# Mutating a nanobody against a 14-3-3 protein

The starting design is a nanobody that sits against the helices of a 14-3-3 domain-containing protein from a bilaterian animal, using its three CDR loops and some framework residues.

Target sequence: MSTVDKEELVQKAKLAEQSERYDDMAQAMKSVTETGVELSNEERNLLSVAYKNVVGARRSSWRVISSIEQKTEASARKQQLAREYRERVEKELREICYEVLRFK

Starting nanobody: QWQLVESGGGLVQAGGSLRLSCTASGFALEDLVVAWYRQTAGNEREWVAFILTGIPPEYAKSVKGRFTISRDNAKNTVYLQMNSLKPEDTAVYYCATFLEDESGEWRLHWGQGTPVTVSS

Numbering runs sequentially along each chain, not by an antibody scheme. The nanobody's Val33, Ala35, Trp47 and Phe50 cover a hydrophobic patch formed by target Cys97, Tyr98 and Leu101. Its Asp31, Glu58 and Glu100 form salt bridges with target Arg59, Arg94 and Lys52, respectively. All structures and effects here come from comparing computed models, not from measurement.

1. What does Ser103Asp do in CDR3? The serine has no lasting contact with the target. Result: the predicted effect is neutral, and the starting sequence remains the working design. The aspartate finds no partner either, which probably explains why its charge matters little.

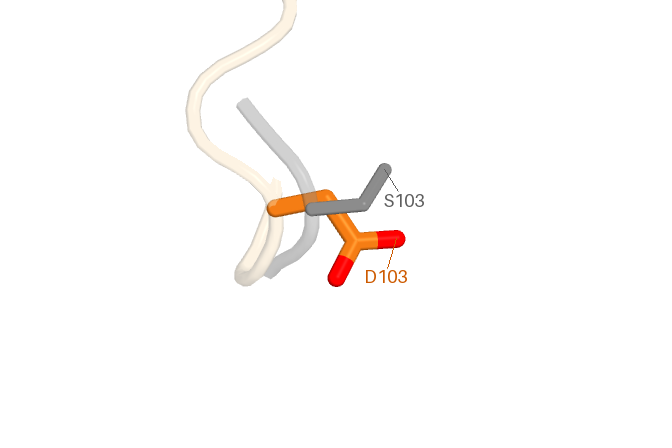
Ser103Asp, with the old binder laid onto the new pose and no target residue near enough to draw; close-ups show old side chains in gray, new ones in orange and target residues in blue. Each close-up shows one of several predicted models, with close polar atoms joined by dashes; some don't hold up in repeat predictions, and the text doesn't count them.

2. How does Thr53Ile fare in CDR2? The threonine hydrogen-bonds to target Arg59 through the backbone. Result: the modelled interaction is about as strong as before, so threonine stays. Isoleucine only grazes Arg59, apparently making little use of its extra hydrophobic surface.

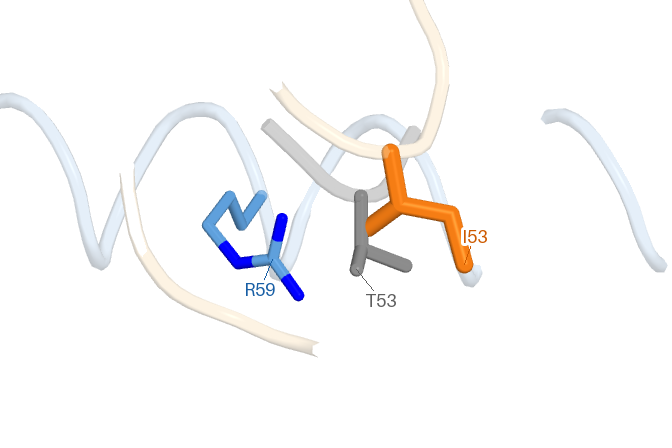
Thr53Ile beside target Arg59.

3. What follows from Glu58Tyr in CDR2? The glutamate rests against target Arg94 and Tyr98, with a salt bridge to the first and a hydrogen bond to the second. Result: affinity is expected to hold steady, and the mutation is not kept. Tyrosine retains only the packing on Arg94. Its ring may compensate for the lost polar contacts, or those may contribute little.

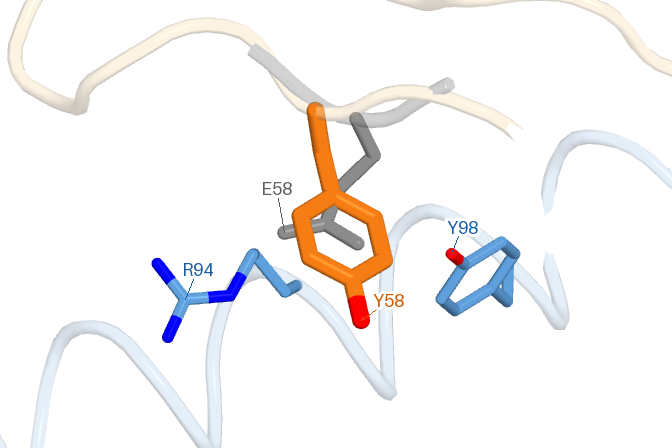
Glu58Tyr with target Arg94 and Tyr98.

4. What about Thr53Leu, Phe98Leu and Leu108Ile together? Thr53 has its backbone bond to target Arg59. In CDR3, Phe98 lies against target Val100 and Phe103, and Leu108 against target Leu101. Result: the combination is computed to be favorable and becomes the working design. Leu53 packs against target Arg59 and Trp62, while Leu98 keeps target Val100 and Ile108 just brushes it. The nanobody's Trp106 also gains target Val55, though Glu58 loses target Tyr98. The new nonpolar packing may outweigh the losses, but this design cannot assign credit to any one mutation.

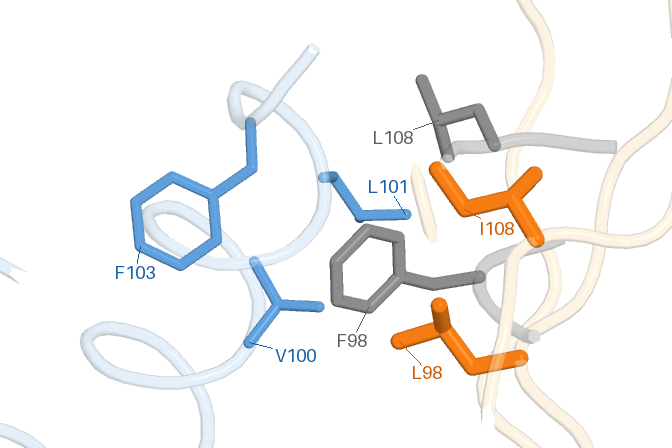
Phe98Leu and Leu108Ile near target Val100, Leu101 and Phe103.

5. How does the interface respond to Asp31Glu, Phe50Asp and Glu100Tyr? Asp31 in CDR1 now has a backbone hydrogen bond to target Arg59 and a salt bridge to target Arg63. Phe50 in CDR2 covers target Arg94, Cys97, Tyr98 and Leu101, and Glu100 in CDR3 pairs with target Lys52. Result: the predicted effect is negative, and all three are dropped. The nanobody cannot be placed reliably, so its new contacts are unknown. A charge on the hydrophobic patch and the loss of Lys52's partner are both plausible causes.

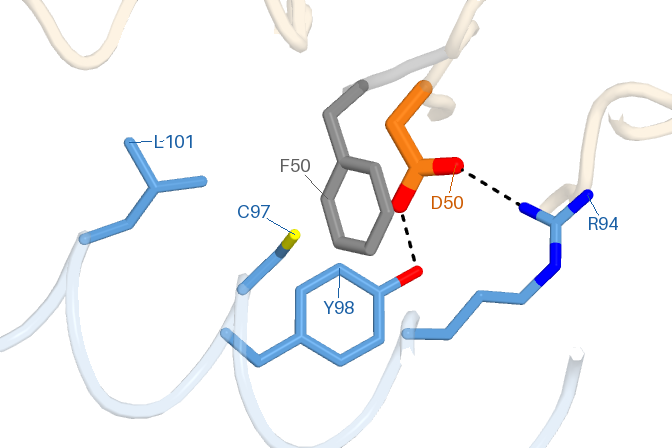
Phe50Asp with target Arg94, Cys97, Tyr98 and Leu101.

6. What does Val33Leu do in CDR1? The valine touches target Cys97 and Leu101. Result: the mutation is expected to enhance affinity and joins the working design. Leucine touches the same residues, and the longer side chain may fill the space more snugly. Elsewhere, the nanobody's Glu58 regains target Tyr98, and its Glu100 adds packing against target Lys52.

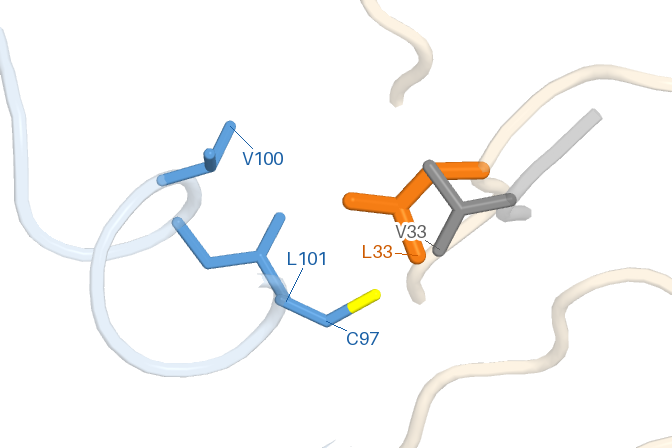
Val33Leu with target Cys97, Val100 and Leu101.

7. How do Ala35Asp, Leu53Lys and Gly104Asp fare together? Ala35 in CDR1 touches target Leu101, Leu53 lies on target Arg59 and Trp62, and Gly104 in CDR3 makes a backbone hydrogen bond to target Lys52. Result: the modelled interaction gets far weaker, and the working design stands. No dependable pose emerges. Burying an aspartate beside leucine, placing lysine near arginine or losing glycine's flexibility could each contribute.

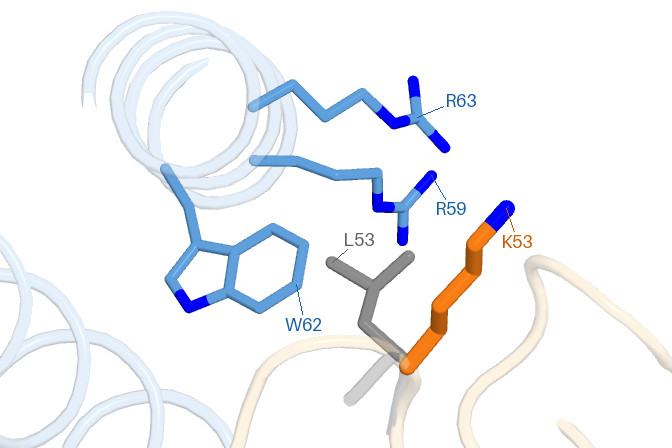
Leu53Lys, laid onto the earlier design's pose, with target Arg59, Trp62 and Arg63.

8. What happens with Leu53Trp? The leucine packs against target Arg59 and Trp62. Result: the mutation is computed to be neutral, so leucine stays. Tryptophan keeps both contacts and reaches target Leu93, while the nanobody's Asp31 moves its salt bridge from target Arg63 to Arg59. There seems to be room for a large ring but little reward for it.

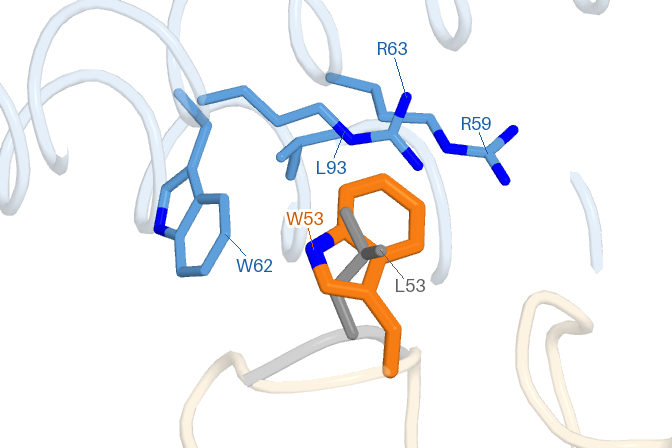
Leu53Trp among target Arg59, Trp62, Arg63 and Leu93.

9. What is the effect of Glu105Tyr in CDR3? The glutamate only skims target Arg44, Asn45 and Ser48. Result: the modelled interaction gets stronger, and tyrosine is carried forward. It settles against target Asn45, Ser48 and Val49, probably covering this uncharged stretch of helix better than a carboxylate can. The nanobody's Arg107 also trades a close approach to the like-charged target Arg44 for a hydrogen bond with Asn45.

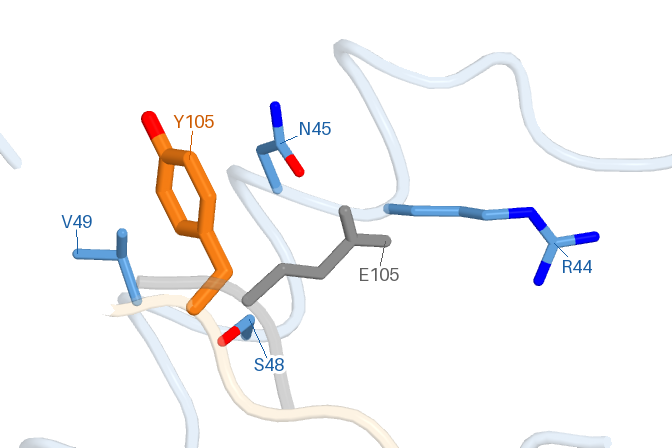
Glu105Tyr with target Arg44, Asn45, Ser48 and Val49.

10. What does Glu100Tyr do on its own? The glutamate lies along target Lys52 and forms a salt bridge with it. Result: it is expected to reduce affinity sharply, and glutamate is retained. Tyrosine still touches Lys52 but cannot balance its charge, and the nanobody's Leu53 and Ile55 both lose target Trp62. The salt bridge therefore seems important, perhaps for seating the whole nanobody.

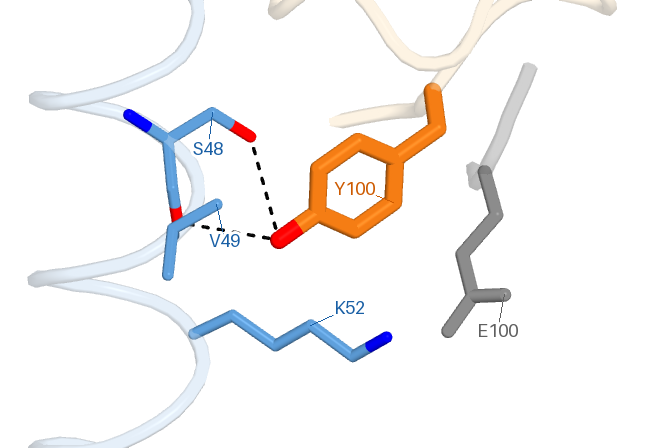
Glu100Tyr with target Ser48, Val49 and Lys52.

11. How does Ile55Asn fare in CDR2? The isoleucine nestles among target Trp62, Glu90, Leu93 and Arg94. Result: the predicted effect is strongly negative, so isoleucine stays. Asparagine keeps only Glu90 and Leu93, and the nanobody's Leu53 comes away from target Arg59 and Trp62. Although similar in size, a polar amide is probably a poor match for the nonpolar surfaces lining this site.

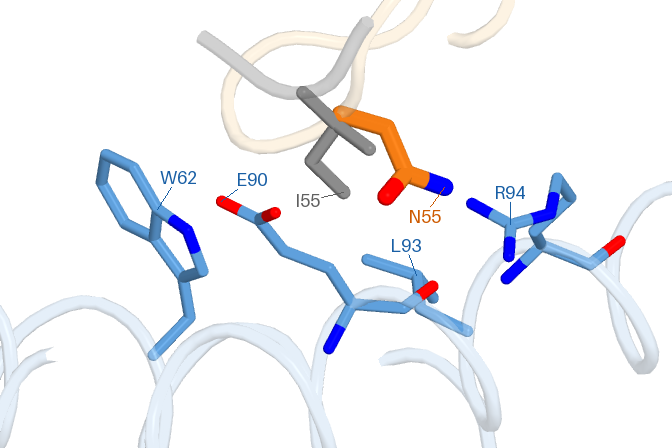
Ile55Asn among target Trp62, Glu90, Leu93 and Arg94.

12. What comes of Leu33Ser, Phe50Ile and Tyr105Asp? Leu33 and Phe50 share the patch around target Cys97 and Leu101, while Tyr105 covers target Asn45, Ser48 and Val49. Result: the set is computed to be highly unfavorable and is discarded. The pose is too uncertain to read contacts from. Each mutation shrinks a packing side chain, so lost coverage is a likely cause, though the shares are unknown.

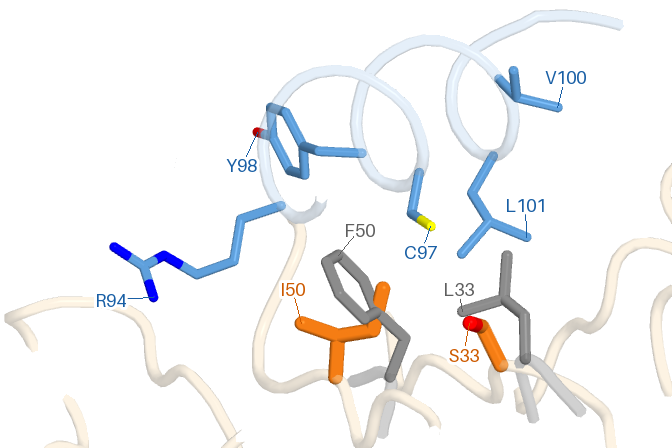
Phe50Ile and Leu33Ser with target Arg94, Cys97, Tyr98 and Leu101.

13. What about Ile108Leu, which restores the starting residue? The isoleucine now makes no consistent target contact. Result: the modelled interaction gets weaker, and isoleucine remains. Leucine lightly touches target Leu101, but the nanobody's Tyr105 loses target Val49, and its Arg107 leaves target Asn45 for the vicinity of Arg44. Direct contacts do not explain the outcome; isoleucine's branching may help shape CDR3.

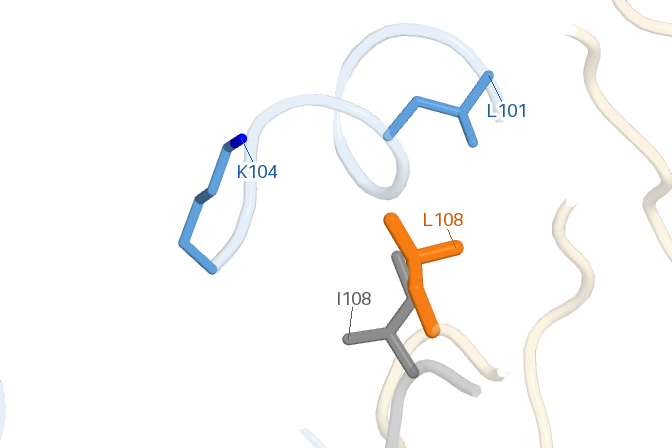
Ile108Leu near target Leu101 and Lys104.

14. How do Phe50Met, Trp106Val and Arg107Asn act together? Phe50 spans the hydrophobic patch. Trp106 lies on target Tyr51, Lys52 and Val55 with a backbone hydrogen bond to Ser48, and Arg107 bonds to target Asn45. Result: they are expected to reduce affinity greatly, and none is kept. Met50 reaches only target Arg94, Val106 loses Tyr51 and Val55, and Asn107 merely grazes target Arg44 and Lys104. Removing broad aromatic faces is a likely cost, though no mutation is isolated here.

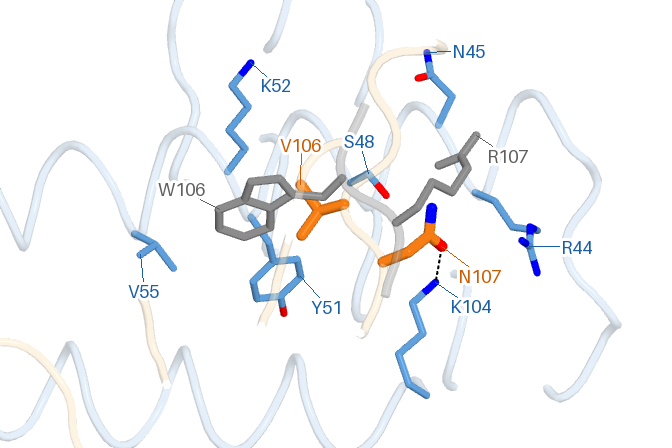
Trp106Val and Arg107Asn with target Arg44, Asn45, Ser48, Tyr51, Lys52 and Val55.

15. What follows from Glu58Asp, Tyr105Glu and Ile108Leu? Glu58 pairs with target Arg94, Tyr105 covers target Asn45, Ser48 and Val49, and Ile108 has no steady partner. Result: the predicted effect is negative, leaving the working design unchanged. Asp58 exchanges the salt bridge for a hydrogen bond to target Tyr98, Glu105 rests on target Arg44 and Asn45, and Leu108 brushes target Leu101. Glu105 and Leu108 each came off worse in single comparisons, so Asp58 need not be responsible.

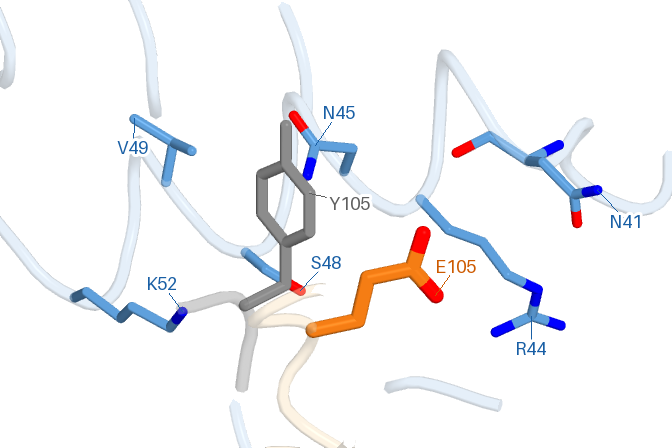
Tyr105Glu with target Arg44, Asn45, Ser48 and Val49.

16. What does Gly54Leu do in CDR2? The glycine makes only glancing contact with target Trp62. Result: predicted affinity is essentially unchanged, and glycine stays. Leucine packs against Trp62, and the nanobody's Glu44 gains a salt bridge with target Lys104. The contacts do not explain why these additions bring no gain.

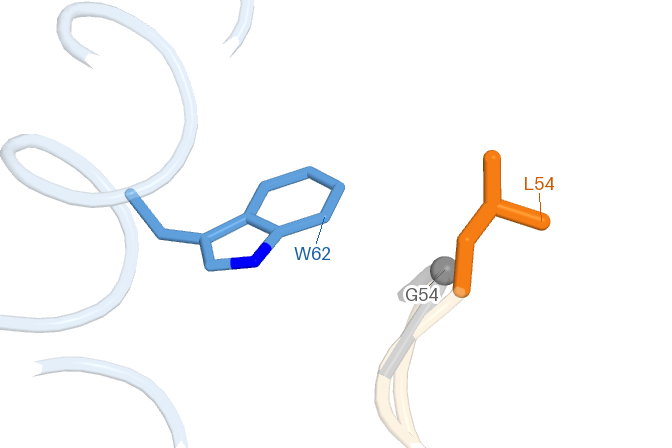
Gly54Leu beside target Trp62.

The best design overall is design 9, carrying Val33Leu, Thr53Leu, Phe98Leu, Glu105Tyr and Leu108Ile. Its modelled interaction is far stronger than the starting design's, although the interface is predicted with only moderate confidence.

Final nanobody: QWQLVESGGGLVQAGGSLRLSCTASGFALEDLLVAWYRQTAGNEREWVAFILLGIPPEYAKSVKGRFTISRDNAKNTVYLQMNSLKPEDTAVYYCATLLEDESGYWRIHWGQGTPVTVSS

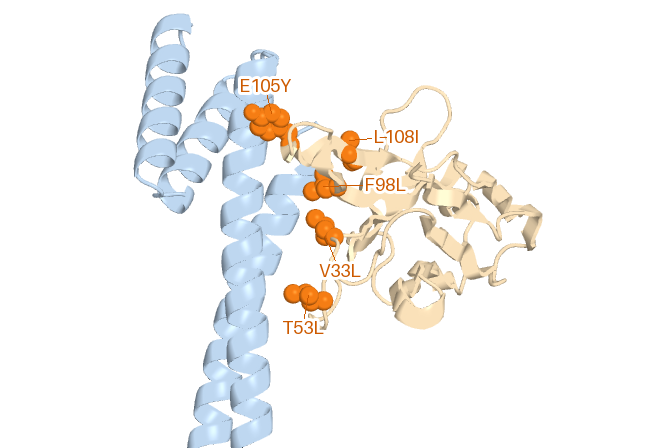
The final complex, with the target in pale blue, the nanobody in pale orange and the side chains that differ from the start as orange spheres.

Against this target, the predictions favor close nonpolar packing supported by a well-placed charge. Over target Cys97, Tyr98 and Leu101, they prefer leucine to valine at nanobody position 33, alongside small Ala35 and aromatic Phe50. Near target Trp62 and Leu93, they favor hydrophobic Ile55. In CDR3, they favor acidic Glu100 facing target Lys52, aromatic Tyr105 and Trp106 along the same helix, and Ile108, apparently as loop support. The evidence for Ala35, Phe50 and Trp106 is less direct, since they changed only in combinations.

Nanobody positions 53, 54, 58 and 103 tolerate the single mutations tried, with little predicted gain. The changes to avoid, by these models, are removing the charge opposite target Lys52, shrinking the aromatic side chains, and putting polar or charged groups into the hydrophobic contacts.